Student: The target is a type III secretion system SseB-like protein from Micromonosporaceae.

Target sequence: MPALPDPRTFGSAVPPLLDLTGFGPADNEDRAAVAAVAAEPGAVALWRSWRLSPASAPERVYVVETRGAPPAFEAEVYAPGEALPASTRAARNAGALLWTAHPVRPIRVARVFDSGGGFAAGHPRLGAGERERVAGYLEAGAAVLGTEGRLPDVVEPGRGEVVPMSYRTDGQWLWTESVGYYLRAYGLAPEPDLLAHVLAAGERPVVDAAGEHRALAVLFGSHALVAQ

Starting minibinder: GITVEFVNEVLPVEAIIWKENSKNFFKRLKSDLNLPGMILKEVEVKTKAEKEKDEDGIEFVRGIITATFKFTLGGKPRKLKIRAIQDFY

A model of the two together, with the target as the first chain:
Amino acid sequence: MPALPDPRTFGSAVPPLLDLTGFGPADNEDRAAVAAVAAEPGAVALWRSWRLSPASAPERVYVVETRGAPPAFEAEVYAPGEALPASTRAARNAGALLWTAHPVRPIRVARVFDSGGGFAAGHPRLGAGERERVAGYLEAGAAVLGTEGRLPDVVEPGRGEVVPMSYRTDGQWLWTESVGYYLRAYGLAPEPDLLAHVLAAGERPVVDAAGEHRALAVLFGSHALVAQ
Amino acid sequence: GITVEFVNEVLPVEAIIWKENSKNFFKRLKSDLNLPGMILKEVEVKTKAEKEKDEDGIEFVRGIITATFKFTLGGKPRKLKIRAIQDFY
């Protein structure tokens, strides 16, 4: 029977969801792959996955996103924006993220409500122009976790269970769709730090596959810390 | 192909890990929503592995993990469900 993969290395969409960019490589082969990719101009990200076979040990698979030359080691390679074969996309999505060209900073998660569960009387509201700009930015965030179910509207409970709860990201922040709902419906501003971030970031969020992977890993606390 | 026995052994281990990660996710969600009347009652995790074919006819195994959170909000029972899908070639 082939050896099972180490749970720390298994996958991204099922436990363990792994973001290893803040930790050292899991073994010497991963270390060599990271070193090779990080040295190449135009390289964007590196994942390692496992493919299972009844006849052999699990096969290590590297997936590389790059604008430049393919790496010197065997990998499934694609350019930013390029459509991926289904098997390559599955490997990337199931993989551990080993390296990214972008700065690895903690991803922050926005609160929806003020303390006490809801909106305080003095909660800031945005005027029409800022409301549209900020809501548009939030709605354009990459969807990383969909949920079944909606919450009651705390401002107008008679509307019933209409508030969405799915998560979106721009690679630096995570927020539920509830934030955009209350902003659109009532002008209720996102928390101050998220609002400042959105106003400084400009027109639209831009996030790549590595950023989405890191955001999803934060939500589940895979390998590292649950943000508390 | 992929052996069902090997995939099943991985999926049960992943279900145990997923249950722990799901509790951590719920704590995060509760904190993000800041709803003191939101009380987790039960997390149920189910796993399934299905043999599938993609649009090119290539066989793969689809691992499906469903976490159902049963909780109360203001005393009213509610459910939240998330589903993770992972394809193994």
């Amino acid at each position: 029977m082939p050896a099972l993969p180490d749970p720390r290395t298994f996958g991204s969409a099922v436990p363990p969801l792994l973001d290893l960019t803040g930790f050292g490589p899991a073994d010497n082969e991963d270390r060599a792959a990271v070193a090779a990719v990080a040295a190449e101009p135009g390289a964007v990200a590196l994942w390692r996955s496992w493919r299972l076979s009844p006849a052999s040990a699990p096969e290590r698979v590297y997936v590389v996103e790059t604008r430049g030359a393919p790496p010197a080691f065997e990998a499934e390679v694609y350019a930013p924006g390029e459509a991926l074969p289904a098997s390559t996309r599955a490997a990337r999505n199931a993989g551990a993220l080993l390296w990214t060209a972008h700065p690895v900073r903690p991803i922050r998660v926005a609160r929806v409500f003020d303390s006490g569960g809801g909106f305080a009387a003095g909660h800031p509201r945005l005027g029409a122009g800022e409301r549209e700009r900020v809501a548009g930015y939030l709605e354009a965030g990459a969807a990383v976790l969909g949920t079944e179910g909606r919450l009651p509207d705390v401002v107008e409970p008679g509307r019933g269970e209409v508030v969405p709860m799915s998560y979106r990201t721009d690679g630096q922040w995570l927020w539920t769709e509830s934030v955009g709902y209350y902003l659109r419906a009532y002008g209720l501003a996102p928390e101050p730090d998220l609002l400042a971030h959105v106003l400084a970031a400009g027109e639209r969020p831009v996030v790549d596959a590595a950023g989405e992977h890191r955001a999803l890993a934060v939500l589940f606390g895979s390998h590292a810390l649950v943000a508390q | 192909g992929i052996t069902v026995e090997f995939v099943n052994e991985v999926l049960p281990v992943e279900a145990i890990i997923w249950k722990e990660n799901s509790k951590n996710f719920f704590k995060r969600l509760k904190s993000d929503l800041n709803l003191p009347g939101m009380i987790l009652k039960e997390v149920e995790v189910k796993t399934k592995a299905e043999k599938e074919k993609d649009e090119d006819g290539i066989e793969f195994v689809r691992g499906i993990i469903t976490a159902t959170f049963k909780f109360t909000l203001g005393g009213k029972p509610r459910k939240l469900k998330i589903r993770a899908i992972q394809d193994f070639y």

All structures and binding effects here are computed predictions, not experimental measurements.

What does the swap W18->K do to the binder?

Tutor: Predicted binding is weaker, so the starting design remains the baseline. In the binder's first helix, W18 rests against the target's V14 and F220. Lysine only grazes target P15, and the binder shifts, losing contacts elsewhere too. A flexible, charged side chain probably covers this nonpolar patch less well than a broad ring.

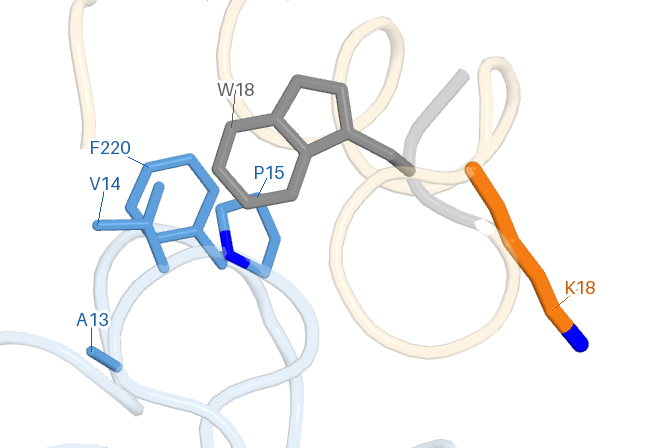
W18->K, with the old side chain in gray, the new one in orange, and target residues A13, V14, P15 and F220 in blue. These views use one predicted model apiece and draw its polar contacts as dashes; only those that persist from model to model count as bonds in the text.

Student: What about R28->E together with L29->F?

Tutor: The pair is predicted to destabilize the complex greatly, and neither swap is kept. On the same helix, R28 lies against target V109 and L219, and L29 against target M165 and Y167. Neither replacement holds a consistent contact. Glutamate may lack arginine's reach, or phenylalanine may be too bulky, but this mutant cannot separate their effects.

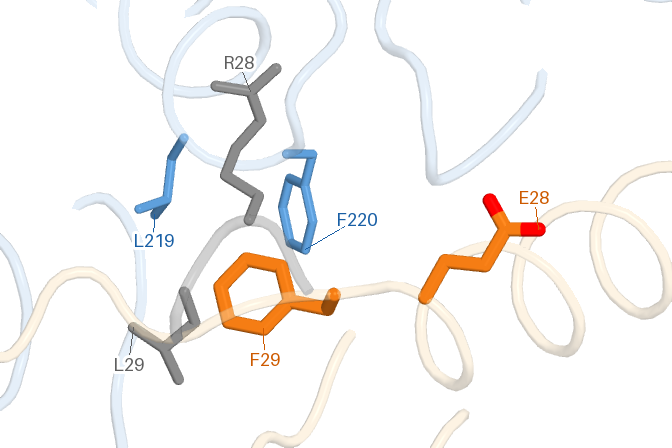
R28->E and L29->F near target L219 and F220, with the old binder superimposed on the new pose.

Student: How does Y89->H fare, at the binder's C-terminus?

Tutor: Predicted affinity is much lower, so tyrosine stays. Its ring covers the target's A86, S87 and A90 and reaches target R51. Histidine merely brushes target R89 and N93, and the binder adopts a different pose. The smaller, more polar ring seems a poor match for that helical surface.

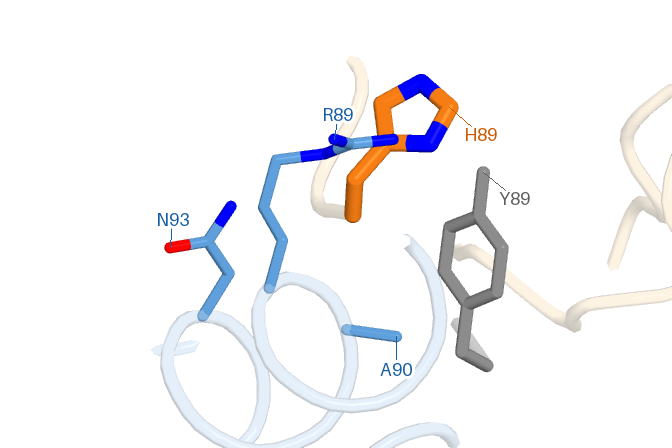
Y89->H near target R89, A90 and N93, with the old binder overlaid on the new pose.

Student: And the mutant with N21->E and F71->Y?

Tutor: The modelled interface improves greatly, and this becomes the baseline. Helix residue N21 touches target F220, whereas glutamate lies against target P16. In the binder's second strand, F71 has no lasting contact, while tyrosine just reaches target L151 and M165. Binder D32 also settles against target V109 and Y167, and binder N34 gains a hydrogen bond to the backbone of target F113. The slightly longer side chains may help seat the binder, but neither can be credited alone.

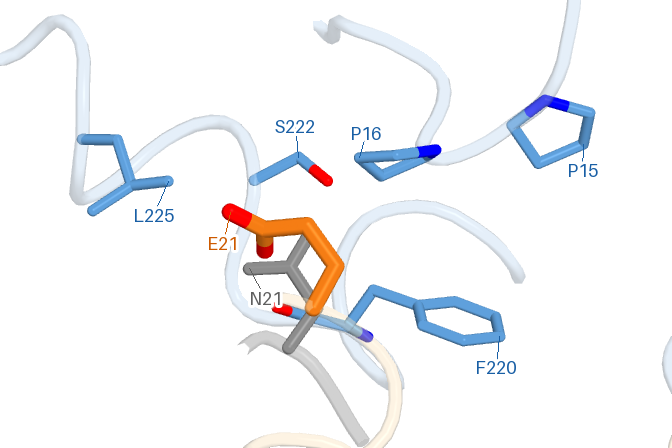
N21->E with target P15, P16, F220, S222 and L225.

Student: What happens with L35->Y and R78->F?

Tutor: The predicted effect is strongly negative, and both are dropped. In a binder loop, L35 meets target F113 and G117. Tyrosine touches a wider area and forms hydrogen bonds with target T176 and S178. In the third strand, however, phenylalanine cannot keep R78's salt bridge to target E161. The binder also shifts, and its F6 leaves target L52, S53 and P54. New local contacts may not make up for what a rearrangement costs elsewhere.

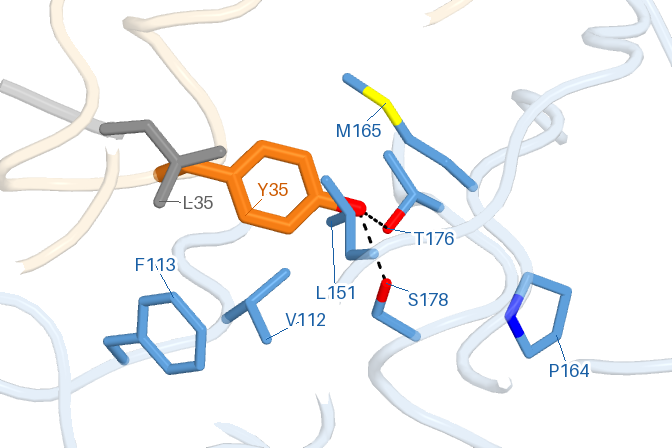
L35->Y among target F113, L151, M165, T176 and S178, with the old binder superimposed on the new pose.

Student: What does Y89->S give?

Tutor: Much weaker predicted binding, so the baseline holds. Serine still touches target S87 but gives up target A86 and A90. Taken with the histidine mutant, this suggests that the position needs a side chain large enough to span those alanines, and that a hydroxyl alone is insufficient.

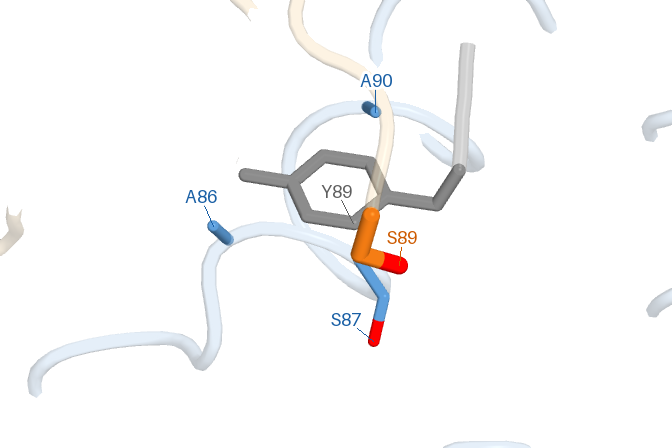
Y89->S beside target A86, S87 and A90.

Student: How about I82->S, in the third strand?

Tutor: The modelled interface deteriorates sharply, and isoleucine is retained. It nestles among target L145, T147 and F220, while serine only skims target L145 and G146. A short polar side chain probably leaves this largely hydrophobic patch unfilled. The contacts recently gained by binder D32 and N34 disappear as well.

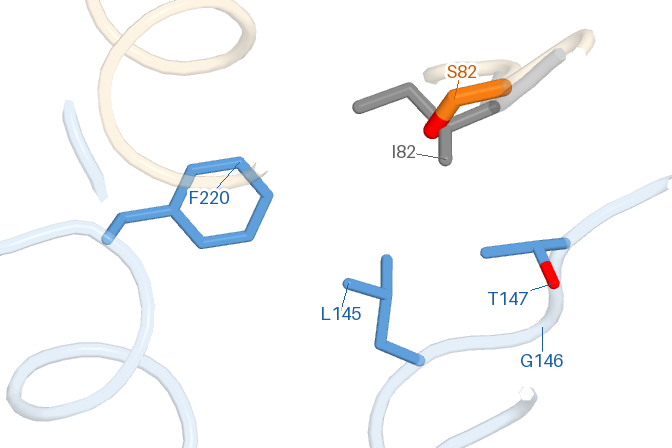
I82->S with target L145, G146, T147 and F220.

Student: What comes of combining D32->P and L80->F?

Tutor: Predicted affinity is far lower, so neither carries forward. Near the end of the binder's helix, D32 hydrogen-bonds to target Y167 and pairs backbone to backbone with target V112. Proline, which lacks both a carboxylate and a backbone NH and tends to distort helices, keeps only a faint touch on Y167. In the third strand, phenylalanine retains L80's contact with target M165 but loses target T147. The pose shifts, and either swap could be responsible.

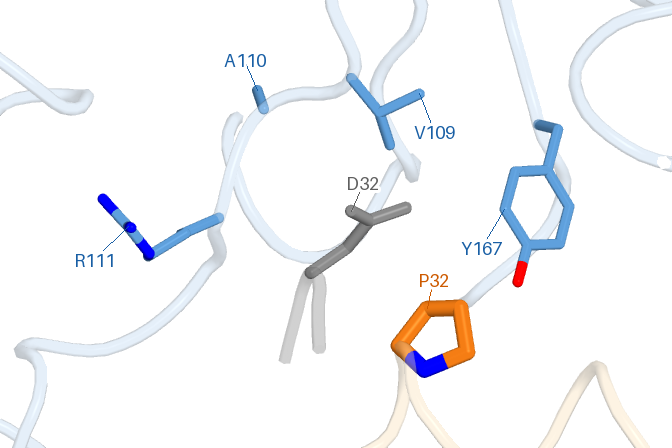
D32->P alongside target V109, A110, R111 and Y167.

Student: And E14->Q?

Tutor: It is predicted to stabilize the complex, and it joins the baseline. Helix residue E14 hydrogen-bonds to target S12, whereas glutamine only lightly touches target F10 and S12. Farther away, binder L33 gains a backbone hydrogen bond with target F113, while binder N34 and R78 lose some packing. Removing a negative charge may help, but the local contacts do not explain the gain.

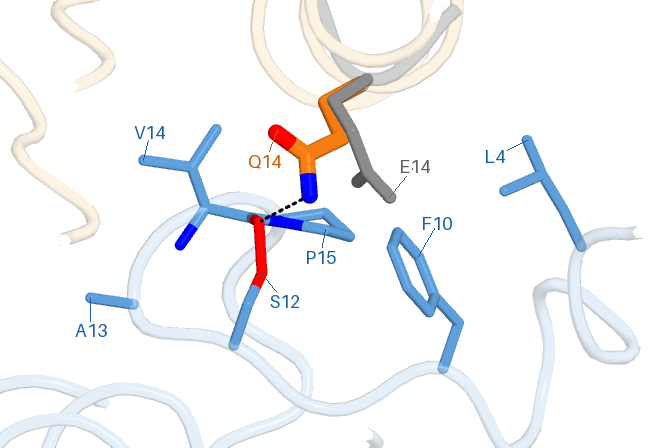
E14->Q near target L4, F10, S12 and V14.

Student: What is the result of L29->Y with K79->A?

Tutor: Predicted binding is weaker, and the mutant is set aside. Tyrosine meets target M165 and Y167 just as leucine does, and alanine in the third strand keeps lysine's glancing contact with target E148 and G149. The contacts leave the decline unexplained. Both mutants with an aromatic ring at binder position 29 lose ground, hinting that leucine fits better, but each includes a second swap.

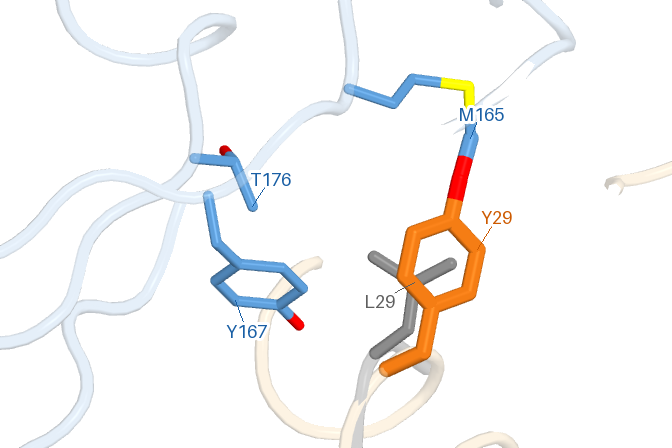
L29->Y with target M165, Y167 and T176.

Student: What does F6->Q do, early in the helix?

Tutor: Predicted affinity is about the same, so the baseline keeps F6. The ring lies against target P2, L52, S53 and P54, and glutamine retains only P54. Meanwhile, binder I2 moves onto target L52 and S53, and binder I17 meets target P7. These new contacts may compensate for the missing ring.

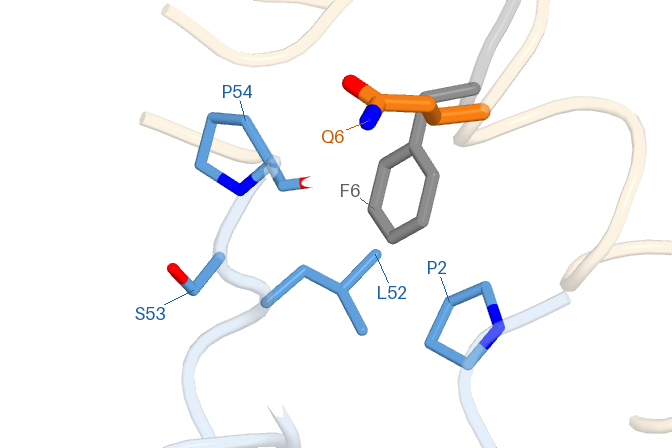
F6->Q beside target P2, L52, S53 and P54.

Student: How do W18->G and A84->P fare together?

Tutor: They are predicted to destabilize the complex severely, and both are discarded. W18 and the third strand's A84 both touch target V14, with W18 also reaching target F220. Neither replacement keeps a stable contact, and the binder shifts. Glycine removes the ring and favors helices poorly, while proline can disrupt a strand, so lost packing and altered backbone geometry are both plausible causes.

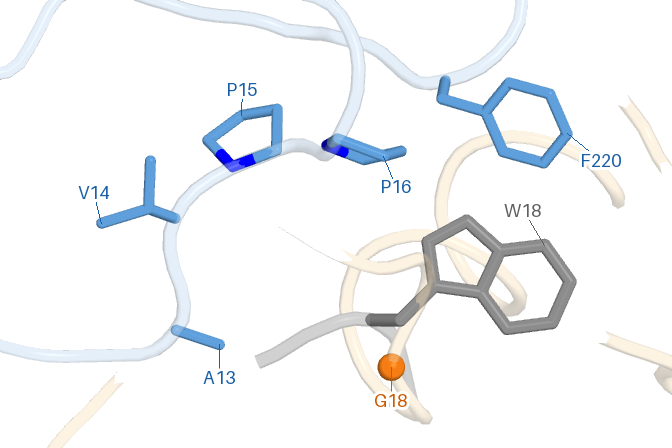
W18->G with target A13, V14, P15, P16 and F220.

Student: What about E55->S plus D87->A?

Tutor: The predicted effect is roughly neutral, and the baseline is unchanged. Serine removes the salt bridge from binder loop residue E55 to target R89. In the third strand, alanine sits at the fringe of target A90, as aspartate does. That salt bridge appears dispensable in this combination, perhaps because water competes for the charged groups.

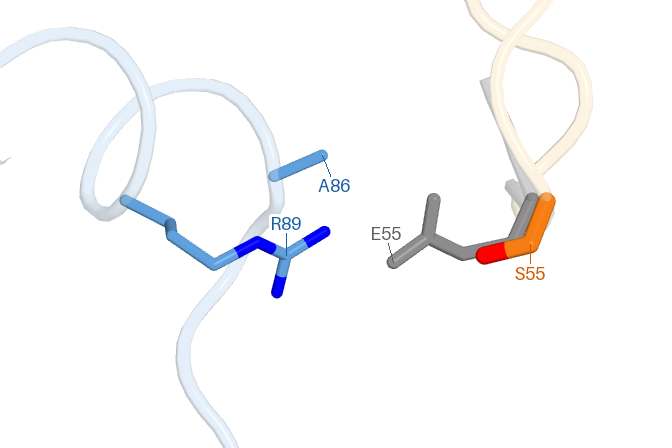
E55->S near target A86 and R89.

Student: And R78->W paired with I82->S?

Tutor: The modelled interface deteriorates, so neither is adopted. Tryptophan leans against target P152 and E161 but cannot form arginine's salt bridge. Serine again gives up the close fit with target L145 and F220, and binder L29 loses target M165. I82->S is damaging alone and could account for this. The decline is milder here, but the baseline differs, so that does not establish a benefit from tryptophan.

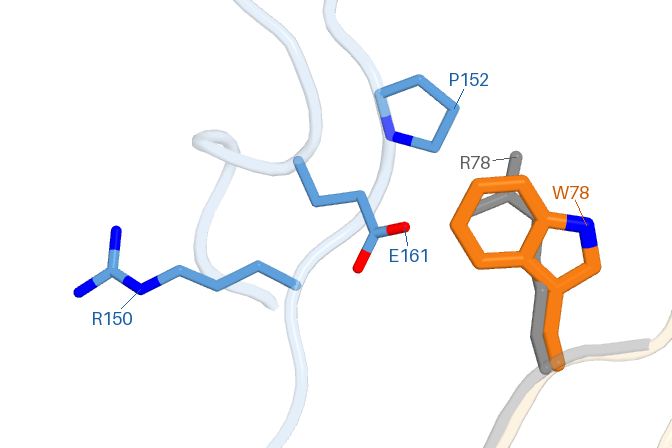
R78->W with target R150, P152 and E161.

Student: What does S31->Q change?

Tutor: Predicted binding is essentially unchanged, and serine stays. Either side chain at this helix position makes only slight contact with target R111. Exchanging one neutral polar residue for another probably matters little at the edge of the interface.

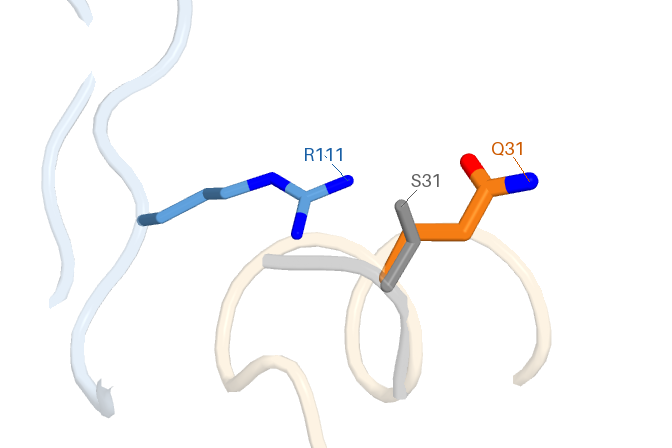
S31->Q next to target R111.

Student: How does S22->F with K81->A compare?

Tutor: Predicted affinity stays about level, so neither is carried forward. Helix residue S22 grazes target F220, and phenylalanine adds only a light touch on target P15, while binder W18 trades target F220 for S12. In the third strand, alanine preserves K81's hydrogen bond with target E148. That bond joins the two backbones, which probably explains why lysine's side chain can go.

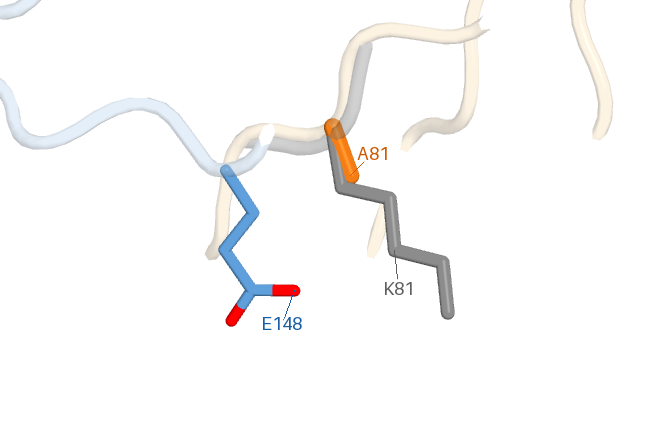
K81->A beside target E148.

Student: Which design is best overall?

Tutor: The one carrying E14->Q, N21->E and F71->Y. Its predicted binding is much stronger than the starting design's, and its interface is modelled with confidence.

Final sequence: GITVEFVNEVLPVQAIIWKEESKNFFKRLKSDLNLPGMILKEVEVKTKAEKEKDEDGIEFVRGIITATFKYTLGGKPRKLKIRAIQDFY

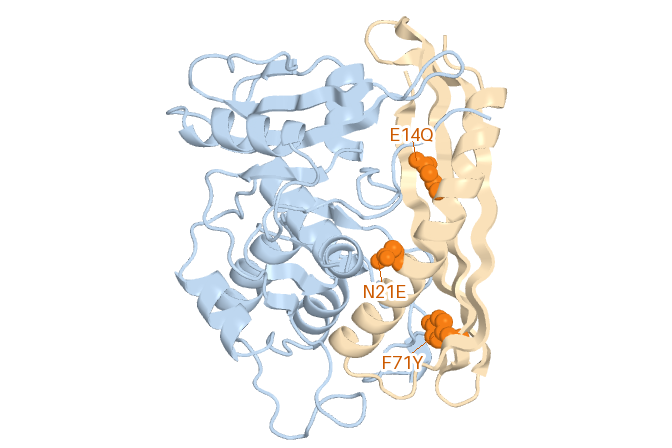
The whole final complex, with the target in pale blue, the binder in pale orange, and side chains that differ from the start as orange spheres.

Student: So what does this target want from a binder?

Tutor: The predictions favor substantial side chains over its nonpolar patches. Single swaps give the clearest support for binder W18 against target V14 and F220, binder I82 against target L145, T147 and F220, and binder Y89 across target A86, S87 and A90. They also favor neutral glutamine at binder position 14, and binder E21 and Y71 as a pair.

Paired swaps suggest, less directly, keeping the binder's long R28, its aliphatic L29, L35 and L80, its hydrogen-bonding D32, and its R78 for the salt bridge to target E161. Backbone hydrogen bonds to target V112, F113 and E148 complete the modelled interface, while binder positions 6, 22, 31, 55, 81 and 87 tolerate the swaps tried.

The predictions argue against smaller or more polar residues at binder positions 18, 82 and 89. They also counsel caution with prolines in the contacting helix and strand, and with aromatic rings where leucine or arginine already fits.